# Refining a minibinder against a Knr4/Smi1-like protein

A methionine in a surface loop, flanked by a phenylalanine and a proline, gave this site its most distinctive feature: a short run of hydrophobic side chains. It belonged to a Knr4/Smi1-like domain-containing protein from Proteiniclasticum sp., the target of a 65-residue minibinder. All structures here were predicted, and each verdict came from a computed interface score rather than an experiment.

Target sequence, possibly one domain of the protein: MLICLLAIMVNEKLINDNREIKQFDKFEFIEQCKCKVIDIKGDSYMMDWHVIYRELTSKHNYIKPNPPATEKQISDVEKSLGCKLPNDLKELLLDMNGDNWLIFSTEQITEINLSARKLDCFMPLDCLLFFGGNGCGDYYGYPITSQDGVRNDNVFMWDHEYDNRIWKANNLEDAIKKYYNDEI

Starting binder: MKVEDLDFELEDGEEYEILFENEKRGKKYKKTIRIEDEDKKKQVDLLLAMLEKSGKGYIRKKKKK

Co-folded model of the target and the binder:
């Protein structure tokens, strides 16, 4: 019932930042009912990242979000690394392909992870899927284990100076919020 | 190795040693870690599982000097 009443009155300028809505014709969706307009994709994770980064960019003028990654760019990373990206990272990259501060772009993810796996002077780094860095040579990543593959319910930091793997956050969103709040 | 198999408990602020042997290269490592307040058992188990992707890992108490 609510879906049948859901209508989105759209101005293309007002909704161009929401790619999920671009497919709707303007003004075809609104029956002039007294019900509130309800987002048909109310559980869209892309909308969540857009809201988070709008707030972050308003507080931190040095964050420079890139345009969204394409599905091909995502699949190319996965092929190069030999693993699937967790859904939270994939959805972030499809909304913003790196923020030019903490979060790597798809190309950077490929380059950083492959380069780290080749380093001989540290304990093996194939136990982490790196998605970001602090600008000082330390990388944030998801654990990778033989039993579970990529674990997106934890974030570790590789400390390059001491070759430590330090737990920092519960997930990607937690890591981003903590980092930009100077907690990690 | 699992934290539940230890004959000691992990304590906040204490230092421990992680011993790791890289299976591919046979190289051995010893790292000092400090256990933080949050869910210490899960964090250590996960760290060991990460290292054990490429070898064998153990944790023990660090002796005071």
């Amino acid at each position: 019932m609510l879906i049948c009443l859901l209508a989105i009155m759209v101005n293309e300028k007002l909704i161009n930042d929401n790619r999920e809505i671009k497919q709707f014709d303007k003004f075809e969706f609104i029956e002039q009912c007294k019900c509130k307009v309800i987002d048909i994709k109310g559980d869209s994770y892309m909308m969540d990242w857009h809201v988070i980064y709008r707030e972050l960019t308003s507080k931190h003028n040095y964050i420079k979000p890139n345009p969204p990654a394409t599905e091909k760019q995502i699949s190319d990373v996965e092929k190069s690394l030999g693993c699937k990206l967790p859904n939270d990272l994939k959805e972030l990259l499809l909304d913003m392909n790196g923020d030019n501060w903490l979060i790597f772009s798809t190309e950077q993810i490929t380059e950083i992870n492959l380069s780290a796996r080749k380093l001989d002077c540290f304990m093996p780094l194939d136990c982490l899927l790196f998605f970001g860095g602090n600008g000082c040579g330390d990388y944030y990543g998801y654990p990778i284990t033989s039993q579970d593959g990529v674990r997106n319910d934890n974030v570790f930091m590789w400390d390059h100076e001491y070759d430590n793997r330090i737990w920092k956050a519960n997930n990607l969103e937690d890591a981003i919020k903590k980092y930009y709040n100077d907690e990690i | 190795m699992k934290v539940e198999d230890l004959d000691f408990e992990l304590e906040d602020g204490e230092e421990y040693e992680i011993l790791f042997e890289n299976e591919k290269r046979g190289k051995k490592y010893k790292k000092t870690i400090r256990i933080e307040d949050e869910d210490k058992k899960k964090q250590v188990d996960l760290l060991l599982a990460m290292l054990e992707k490429s070898g064998k890992g153990y944790i023990r108490k660090k002796k005071k000097k």

That methionine was the target's Met123, between Phe122 and Pro124. The binder approached this loop mainly with its first two strands. Its helix ran from the loop across a neighboring strand surface that included the target's Pro143, Phe156, Arg165 and Trp167.

Each mutant carried a single swap in the binder and was compared with the parent, meaning the best design up to that point.

## The ends of the helix contact

Ser54Asn changed a helix residue that lay against the target's Pro124 and hydrogen-bonded to its Asp126. The modelled interface improved, and this mutant became the parent. Asparagine kept the same partners, so the contacts alone did not explain the gain. Its longer side chain may have reached the aspartate with better hydrogen-bond geometry.

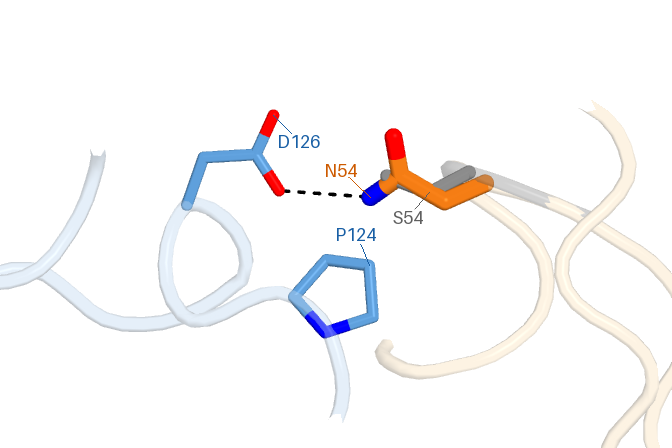
Ser54Asn beside the target's Pro124 and Asp126, with the old side chain in gray, the new one in orange and target residues in blue. The close-ups each come from a single predicted structure, whose polar contacts are dashed; the text follows the consensus of the predictions, so the two can differ.

Further back along the helix, Gln43Glu put a negative charge where glutamine had rested on the target's Trp167. The predicted effect was strongly negative. Glutamate touched the target's Phe156, Ile166 and Trp167 and hydrogen-bonded to the Trp167 backbone, but the binder's Lys31 lost a salt bridge to the target's Asp163, and its Leu46 left the target's Pro143. Taking a carboxylate out of water and placing it among hydrophobic groups probably cost more than the new contacts repaid.

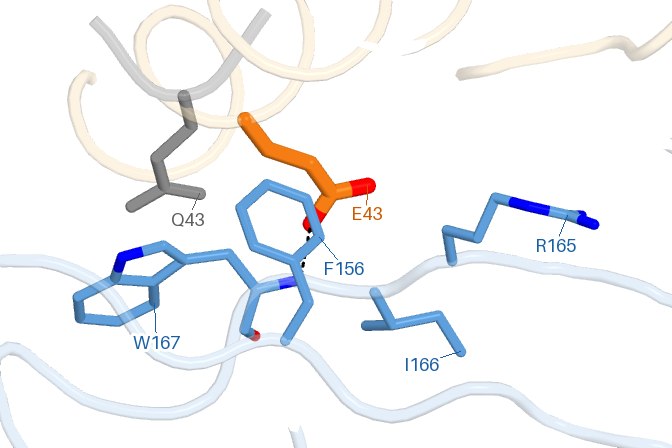
Gln43Glu with the target's Phe156, Arg165, Ile166 and Trp167.

## The hairpin over the Met123 loop

In the first strand, Asn22Asp replaced a residue that only grazed the target's Pro124. This mutant was superior by the score and took over as parent, now carrying both Asp22 and Asn54. Aspartate settled against Pro124, while the binder's Arg25 gained contact with that proline and hydrogen bonds to the target backbone at Leu119 and Phe122. The binder's Lys53 gave up a salt bridge to the target's Asp126. The new negative charge may have helped organize the binder's lysine- and arginine-rich turn, an indirect way to improve a fit.

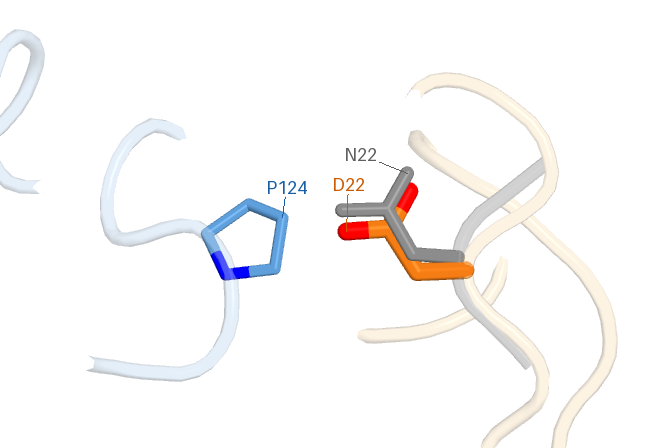
Asn22Asp next to the target's Pro124.

Phe20Tyr added a hydroxyl to the first-strand ring that covered the target's Met123 and Pro124. The swap was expected to reduce affinity. Tyrosine still met both residues, but the binder's Lys53 lost its close fit against the target's Asp126, Cys127 and Thr145, although it regained the Asp126 salt bridge. The hydroxyl likely added bulk and polarity where a plain hydrophobic ring fitted better.

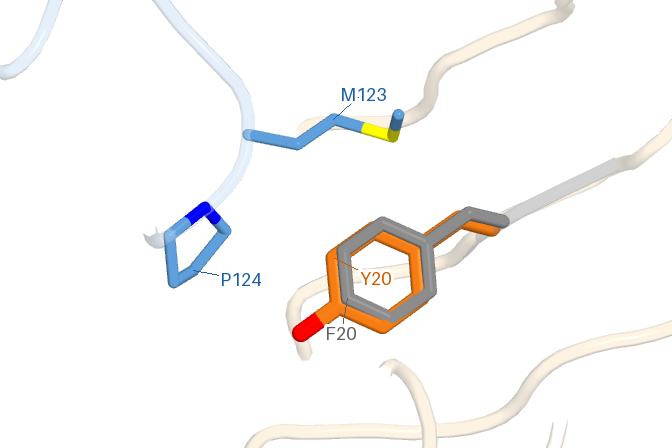
Phe20Tyr against the target's Met123 and Pro124.

On the second strand, Lys27Val removed a lysine that hydrogen-bonded to the backbone of the target's Asp120. The score was essentially unchanged, so the parent stayed. Valine made no lasting contact with the target, and the binder's Arg25 slipped off the target's Pro124. The lysine's bond apparently added little, as is common at an interface edge where water can supply the same interaction.

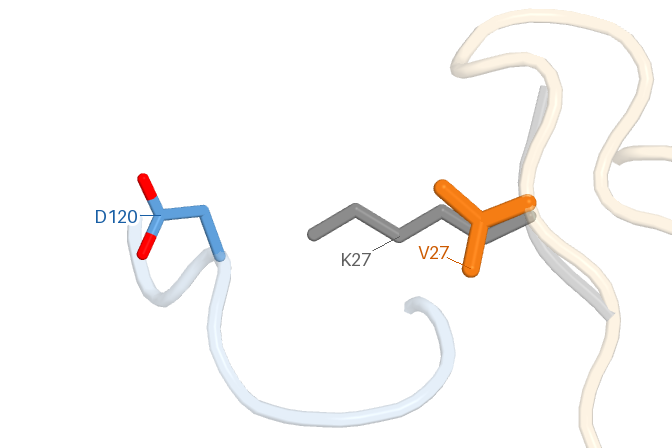
Lys27Val near the target's Asp120.

Asp22Lys reversed the charge of the residue lying against the target's Pro124. The mutant was far inferior by the score. The prediction could not place the binder with confidence, leaving no new contacts to interpret. One possibility was that another positive charge near the binder's Lys24, Arg25 and Lys27 unsettled the turn.

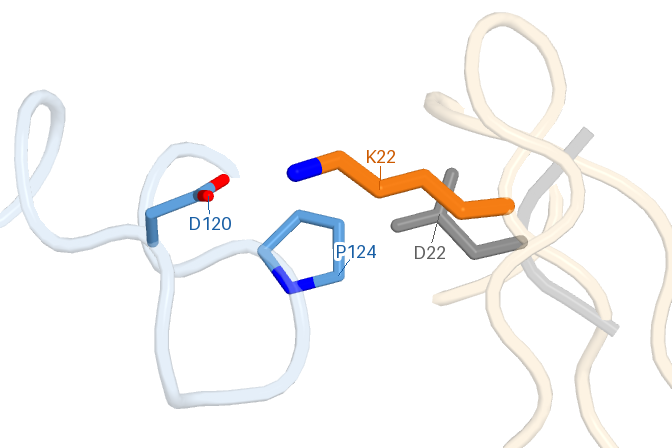
Asp22Lys with the target's Asp120 and Pro124.

## The helix on the strand surface

Met50Ala shortened a central helix residue that reached the target's Cys127, Leu128, Pro143, Phe156 and Arg165. The modelled interface deteriorated sharply. Alanine merely brushed Cys127, Pro143, Ile144 and Thr145 on the target, and the binder's Ala49 lost its contact with Thr145. Methionine is long, flexible and nonpolar, well suited to filling an irregular hollow, and a methyl group probably left that space empty.

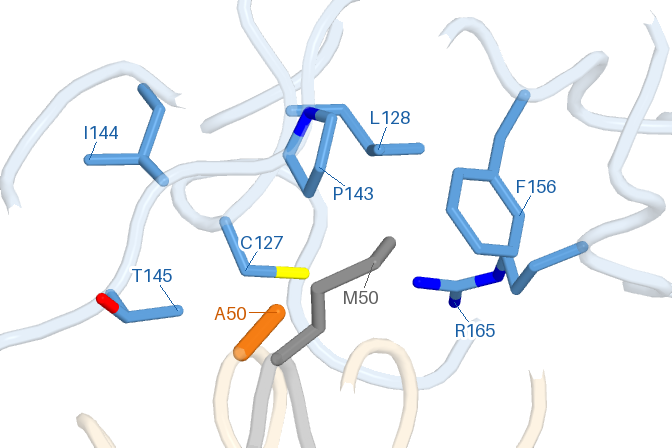
Met50Ala among the target's Cys127, Leu128, Pro143, Ile144, Thr145, Phe156 and Arg165.

Gln43Leu placed a hydrophobic side chain where glutamine met the target's Trp167. Its predicted effect was negative. Leucine contacted the target's Phe156 and Arg165 instead, and the whole binder shifted. Across the interface, the binder's Phe20, Asp22 and Tyr29 lost their respective contacts with the target's Met123, Pro124 and Phe122. New polar contacts elsewhere did not compensate. Together with the glutamate result, this suggested that a neutral, polar side chain here best preserved the binder's overall placement.

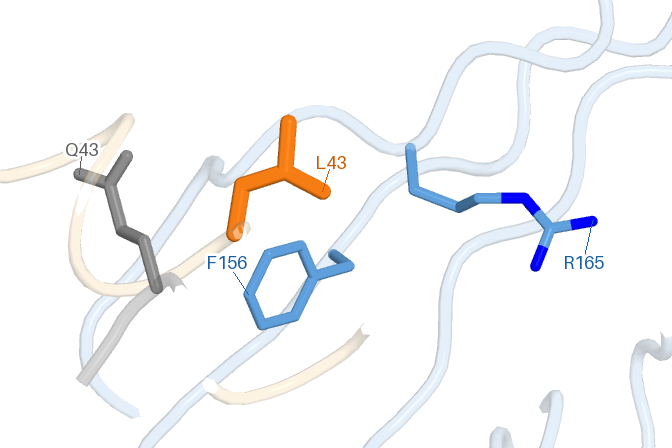
Gln43Leu with the target's Phe156 and Arg165, the old binder laid onto the new pose.

## The turn and its flanking strand

Lys27Arg exchanged one positive side chain for another at the hydrogen bond to the target's Asp120 backbone. The predicted effect was neutral, and the parent was retained. Arginine preserved the bond, and the binder's Arg25 formed one to the same backbone. With valine also tolerated, position 27 seemed to contribute little either way.

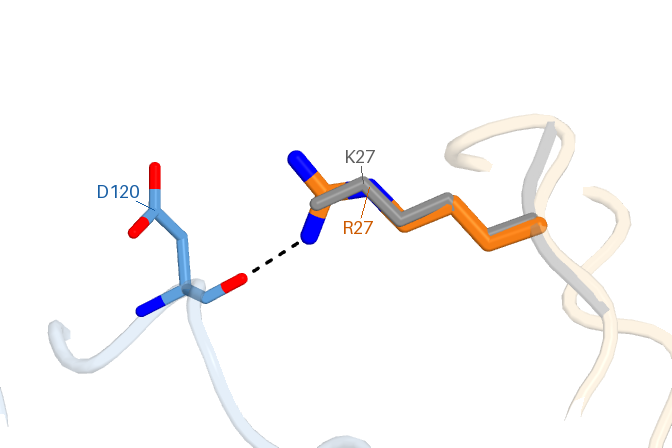
Lys27Arg beside the target's Asp120.

Arg25His altered the turn residue that touched the target's Asp120 and Pro124 and hydrogen-bonded to its backbone at Leu119 and Phe122. The modelled interface held about steady, and the swap was not kept. Histidine stayed against Asp120 and Pro124 without the hydrogen bonds, while the binder's Lys24 moved onto Pro124. Those bonds therefore looked dispensable, and were unlikely to be the whole explanation for the earlier gain from Asp22.

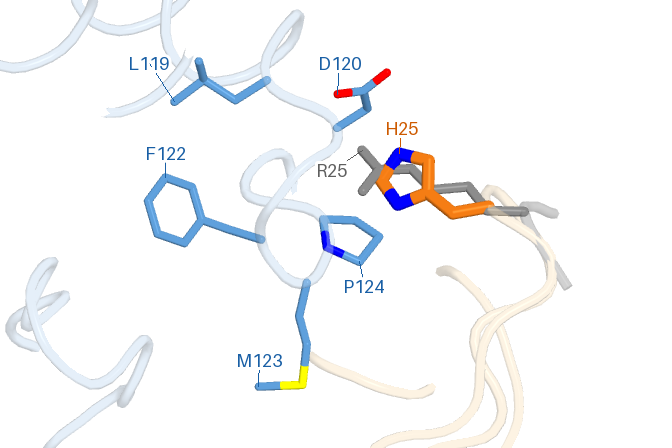
Arg25His with the target's Leu119, Asp120, Phe122, Met123 and Pro124.

Phe20Trp enlarged the aromatic ring over the target's Met123 and Pro124. This was expected to reduce affinity greatly. Tryptophan retained both partners, yet the binder's Tyr29 lost the target's Phe122, its Asp37 lost Trp167, and its Lys53 lost Cys127 while gaining a salt bridge to Asp126. As with tyrosine, the local contacts survived while others suffered, suggesting that there was room for a phenyl ring and little more.

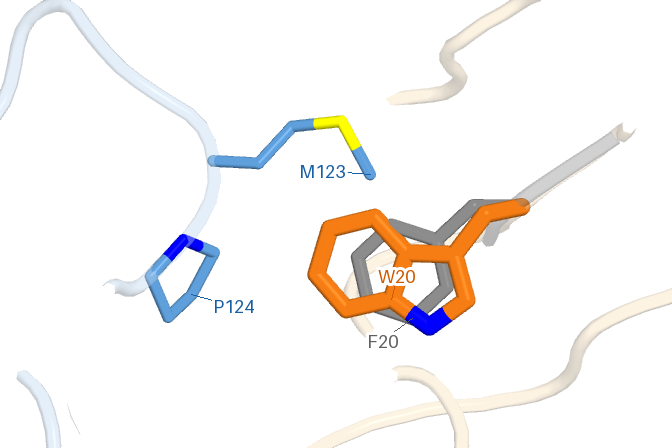
Phe20Trp against the target's Met123 and Pro124, the old binder laid onto the new pose.

Glu23Asp shortened an acidic turn residue that had no persistent contact with the target. The mutant was comparable by the score and was not adopted. Aspartate also stayed clear of the target, and keeping the same charge away from the interface presumably changed little.

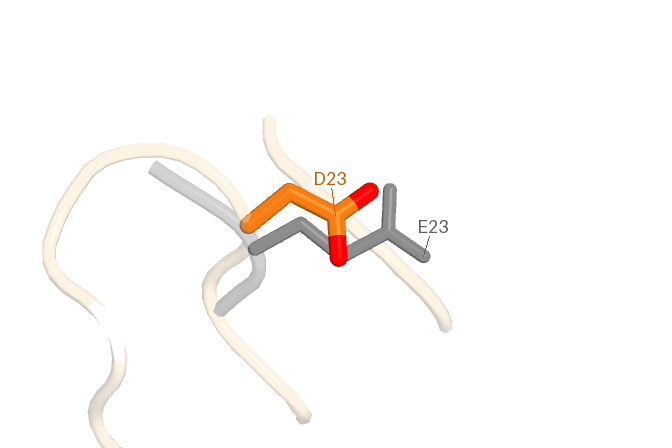
Glu23Asp, with no target residue close enough to be drawn.

## Where helix and strands meet the loop

Asn54Ser restored the original residue in place of the asparagine that touched the target's Pro124 and hydrogen-bonded to its Asp126. The modelled interface deteriorated. With Asp22 now present in the binder, serine made only glancing contact with Pro124 and no longer formed the hydrogen bond. This supported the idea that asparagine's extra reach made the interaction more dependable.

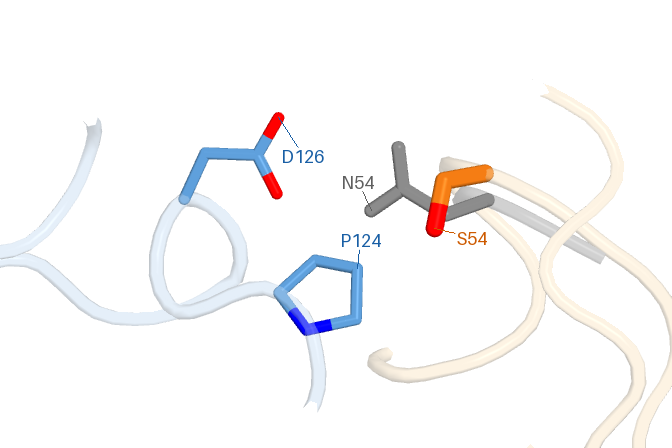
Asn54Ser beside the target's Pro124 and Asp126.

Tyr29Arg replaced a second-strand ring that lay across the target's Phe122 and Met123. The mutant was inferior by the score. Arginine kept Met123, lost Phe122 and hydrogen-bonded to the target backbone at Asp120 and Cys121. A flexible, charged chain was probably a poorer cover for this hydrophobic stretch than a ring, even with new hydrogen bonds.

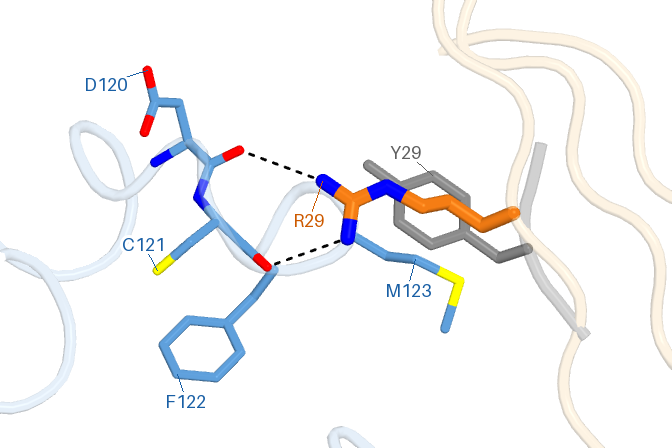
Tyr29Arg with the target's Asp120, Cys121, Phe122 and Met123.

In the helix, Leu47Arg introduced a positive charge where leucine leaned on the target's Arg165. The predicted effect was negative. The new arginine touched the target's Phe156 and hydrogen-bonded to Asn164 and the Arg165 backbone. Meanwhile, the binder's Tyr29 lost the target's Phe122, and its Leu51 lost Met123. Leucine could use the nonpolar stem of the target's arginine, whereas a longer, like-charged side chain may have disturbed the surrounding fit.

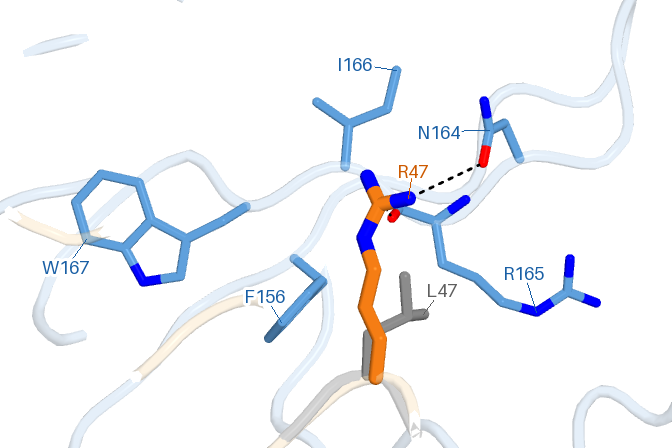
Leu47Arg with the target's Phe156, Asn164, Arg165, Ile166 and Trp167.

Asn54Trp put a large ring system at the helix position serving the target's Pro124 and Asp126. A steep fall in affinity was predicted. Tryptophan kept a hydrogen bond to Asp126 and lay against Pro124, Asp126 and Cys127. Other helix contacts gave way, however: the binder's Leu46, Met50 and Lys53 lost their fit against the target's Pro143, Arg165 and Asp126, respectively. The bulky ring likely propped the helix away from the surface, so this position appeared to have limits on both small and large side chains.

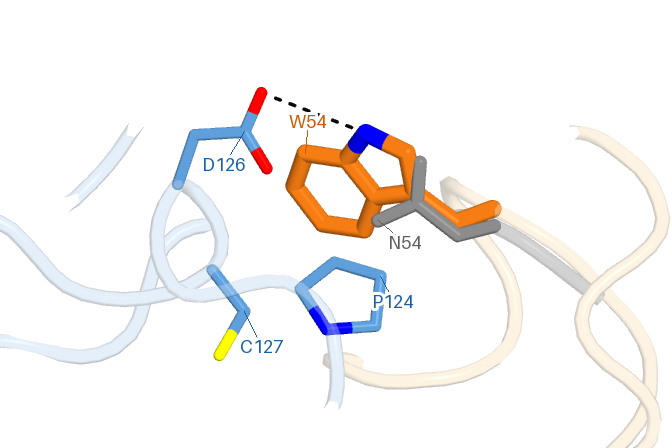
Asn54Trp against the target's Pro124, Asp126 and Cys127.

Asp22Trp traded the small acidic residue on the target's Pro124 for a large aromatic one. The modelled interface deteriorated. Tryptophan reached Met123 as well as Pro124, and salt bridges formed elsewhere, but the binder's Arg25 lost its backbone hydrogen bonds and its contact with Pro124. Because histidine at position 25 had managed without those bonds, their loss alone was an unlikely cause. Aspartate's lead over asparagine, lysine and tryptophan pointed instead to a compact negative group supporting the turn.

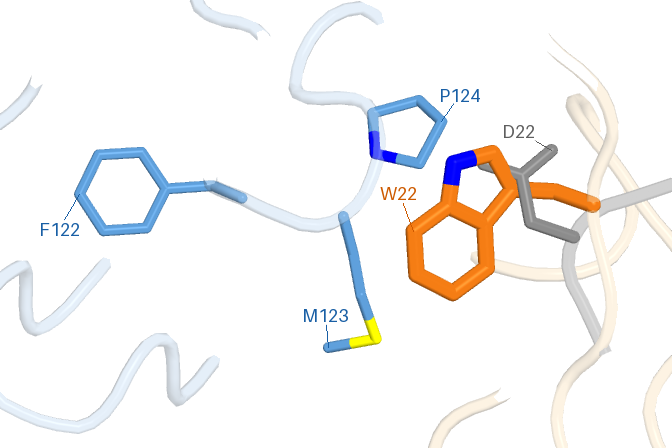
Asp22Trp with the target's Phe122, Met123 and Pro124.

Tyr29His put a smaller ring where tyrosine contacted the target's Phe122 and Met123. No appreciable change in affinity was expected, and the parent stood. Histidine retained only Met123, and the binder's Arg25 lost contact with the target's Pro124. Since arginine and histidine both gave up Phe122 but only arginine was penalized, a largely uncharged ring against Met123 seemed to matter more than reaching the phenylalanine.

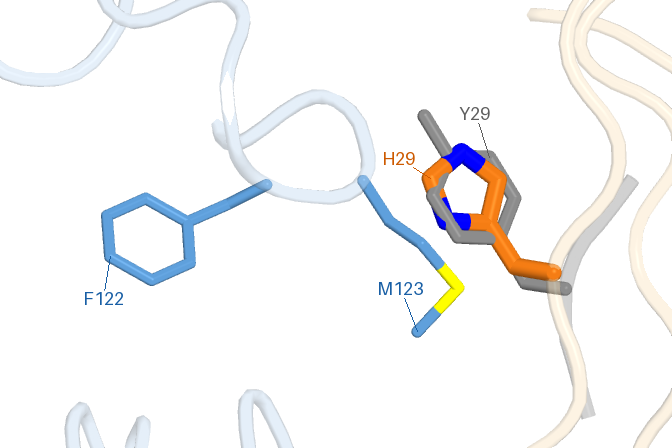
Tyr29His beside the target's Phe122 and Met123.

## The whole interface

The best design carried Asn22Asp and Ser54Asn. It was far superior to the starting binder by the score, and its interface was predicted with confidence.

Final binder: MKVEDLDFELEDGEEYEILFEDEKRGKKYKKTIRIEDEDKKKQVDLLLAMLEKNGKGYIRKKKKK

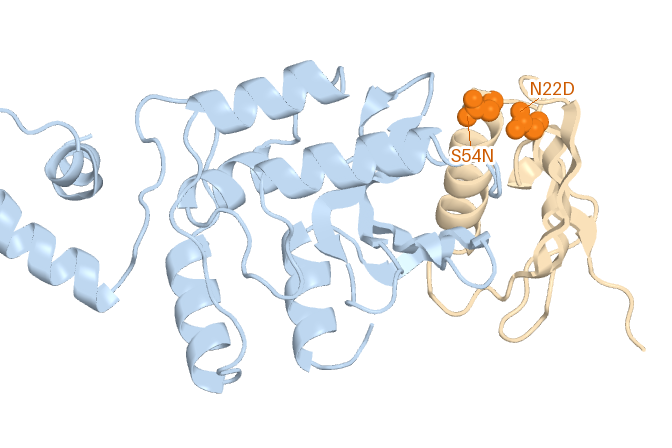
The final complex, with the target in pale blue, the binder in pale orange and the side chains that differ from the start as orange spheres.

The predictions favored a binder that fitted two neighboring hydrophobic areas at once. Over the target's Met123 and Pro124, they called for phenylalanine at binder position 20 and a ring, either tyrosine or histidine, at 29. On the adjacent surface, they favored a long nonpolar side chain at 50, with methionine filling the space around the target's Leu128, Pro143 and Phe156, and leucine at 47 against the target's Arg165.

Around these anchors, the preferred residues were modest in size and polar: aspartate at 22 beside the target's Pro124, asparagine at 54 reaching its Asp126, and glutamine at 43 on its Trp167. Binder positions 23, 25 and 27 tolerated the swaps tried. The binder's Lys31, Leu46, Ala49, Leu51 and Lys53 also contacted the target but were never varied, so their preferences remained unknown.

The models argued against tryptophan at 20, 22 or 54, an added hydroxyl at 20, positive charge at 22, 29 or 47, glutamate or leucine at 43, and shortening 50 or 54. Several of those swaps gained local contacts while losing others further away, so the predictions favored side chains that let both the strands and the helix stay seated on the target.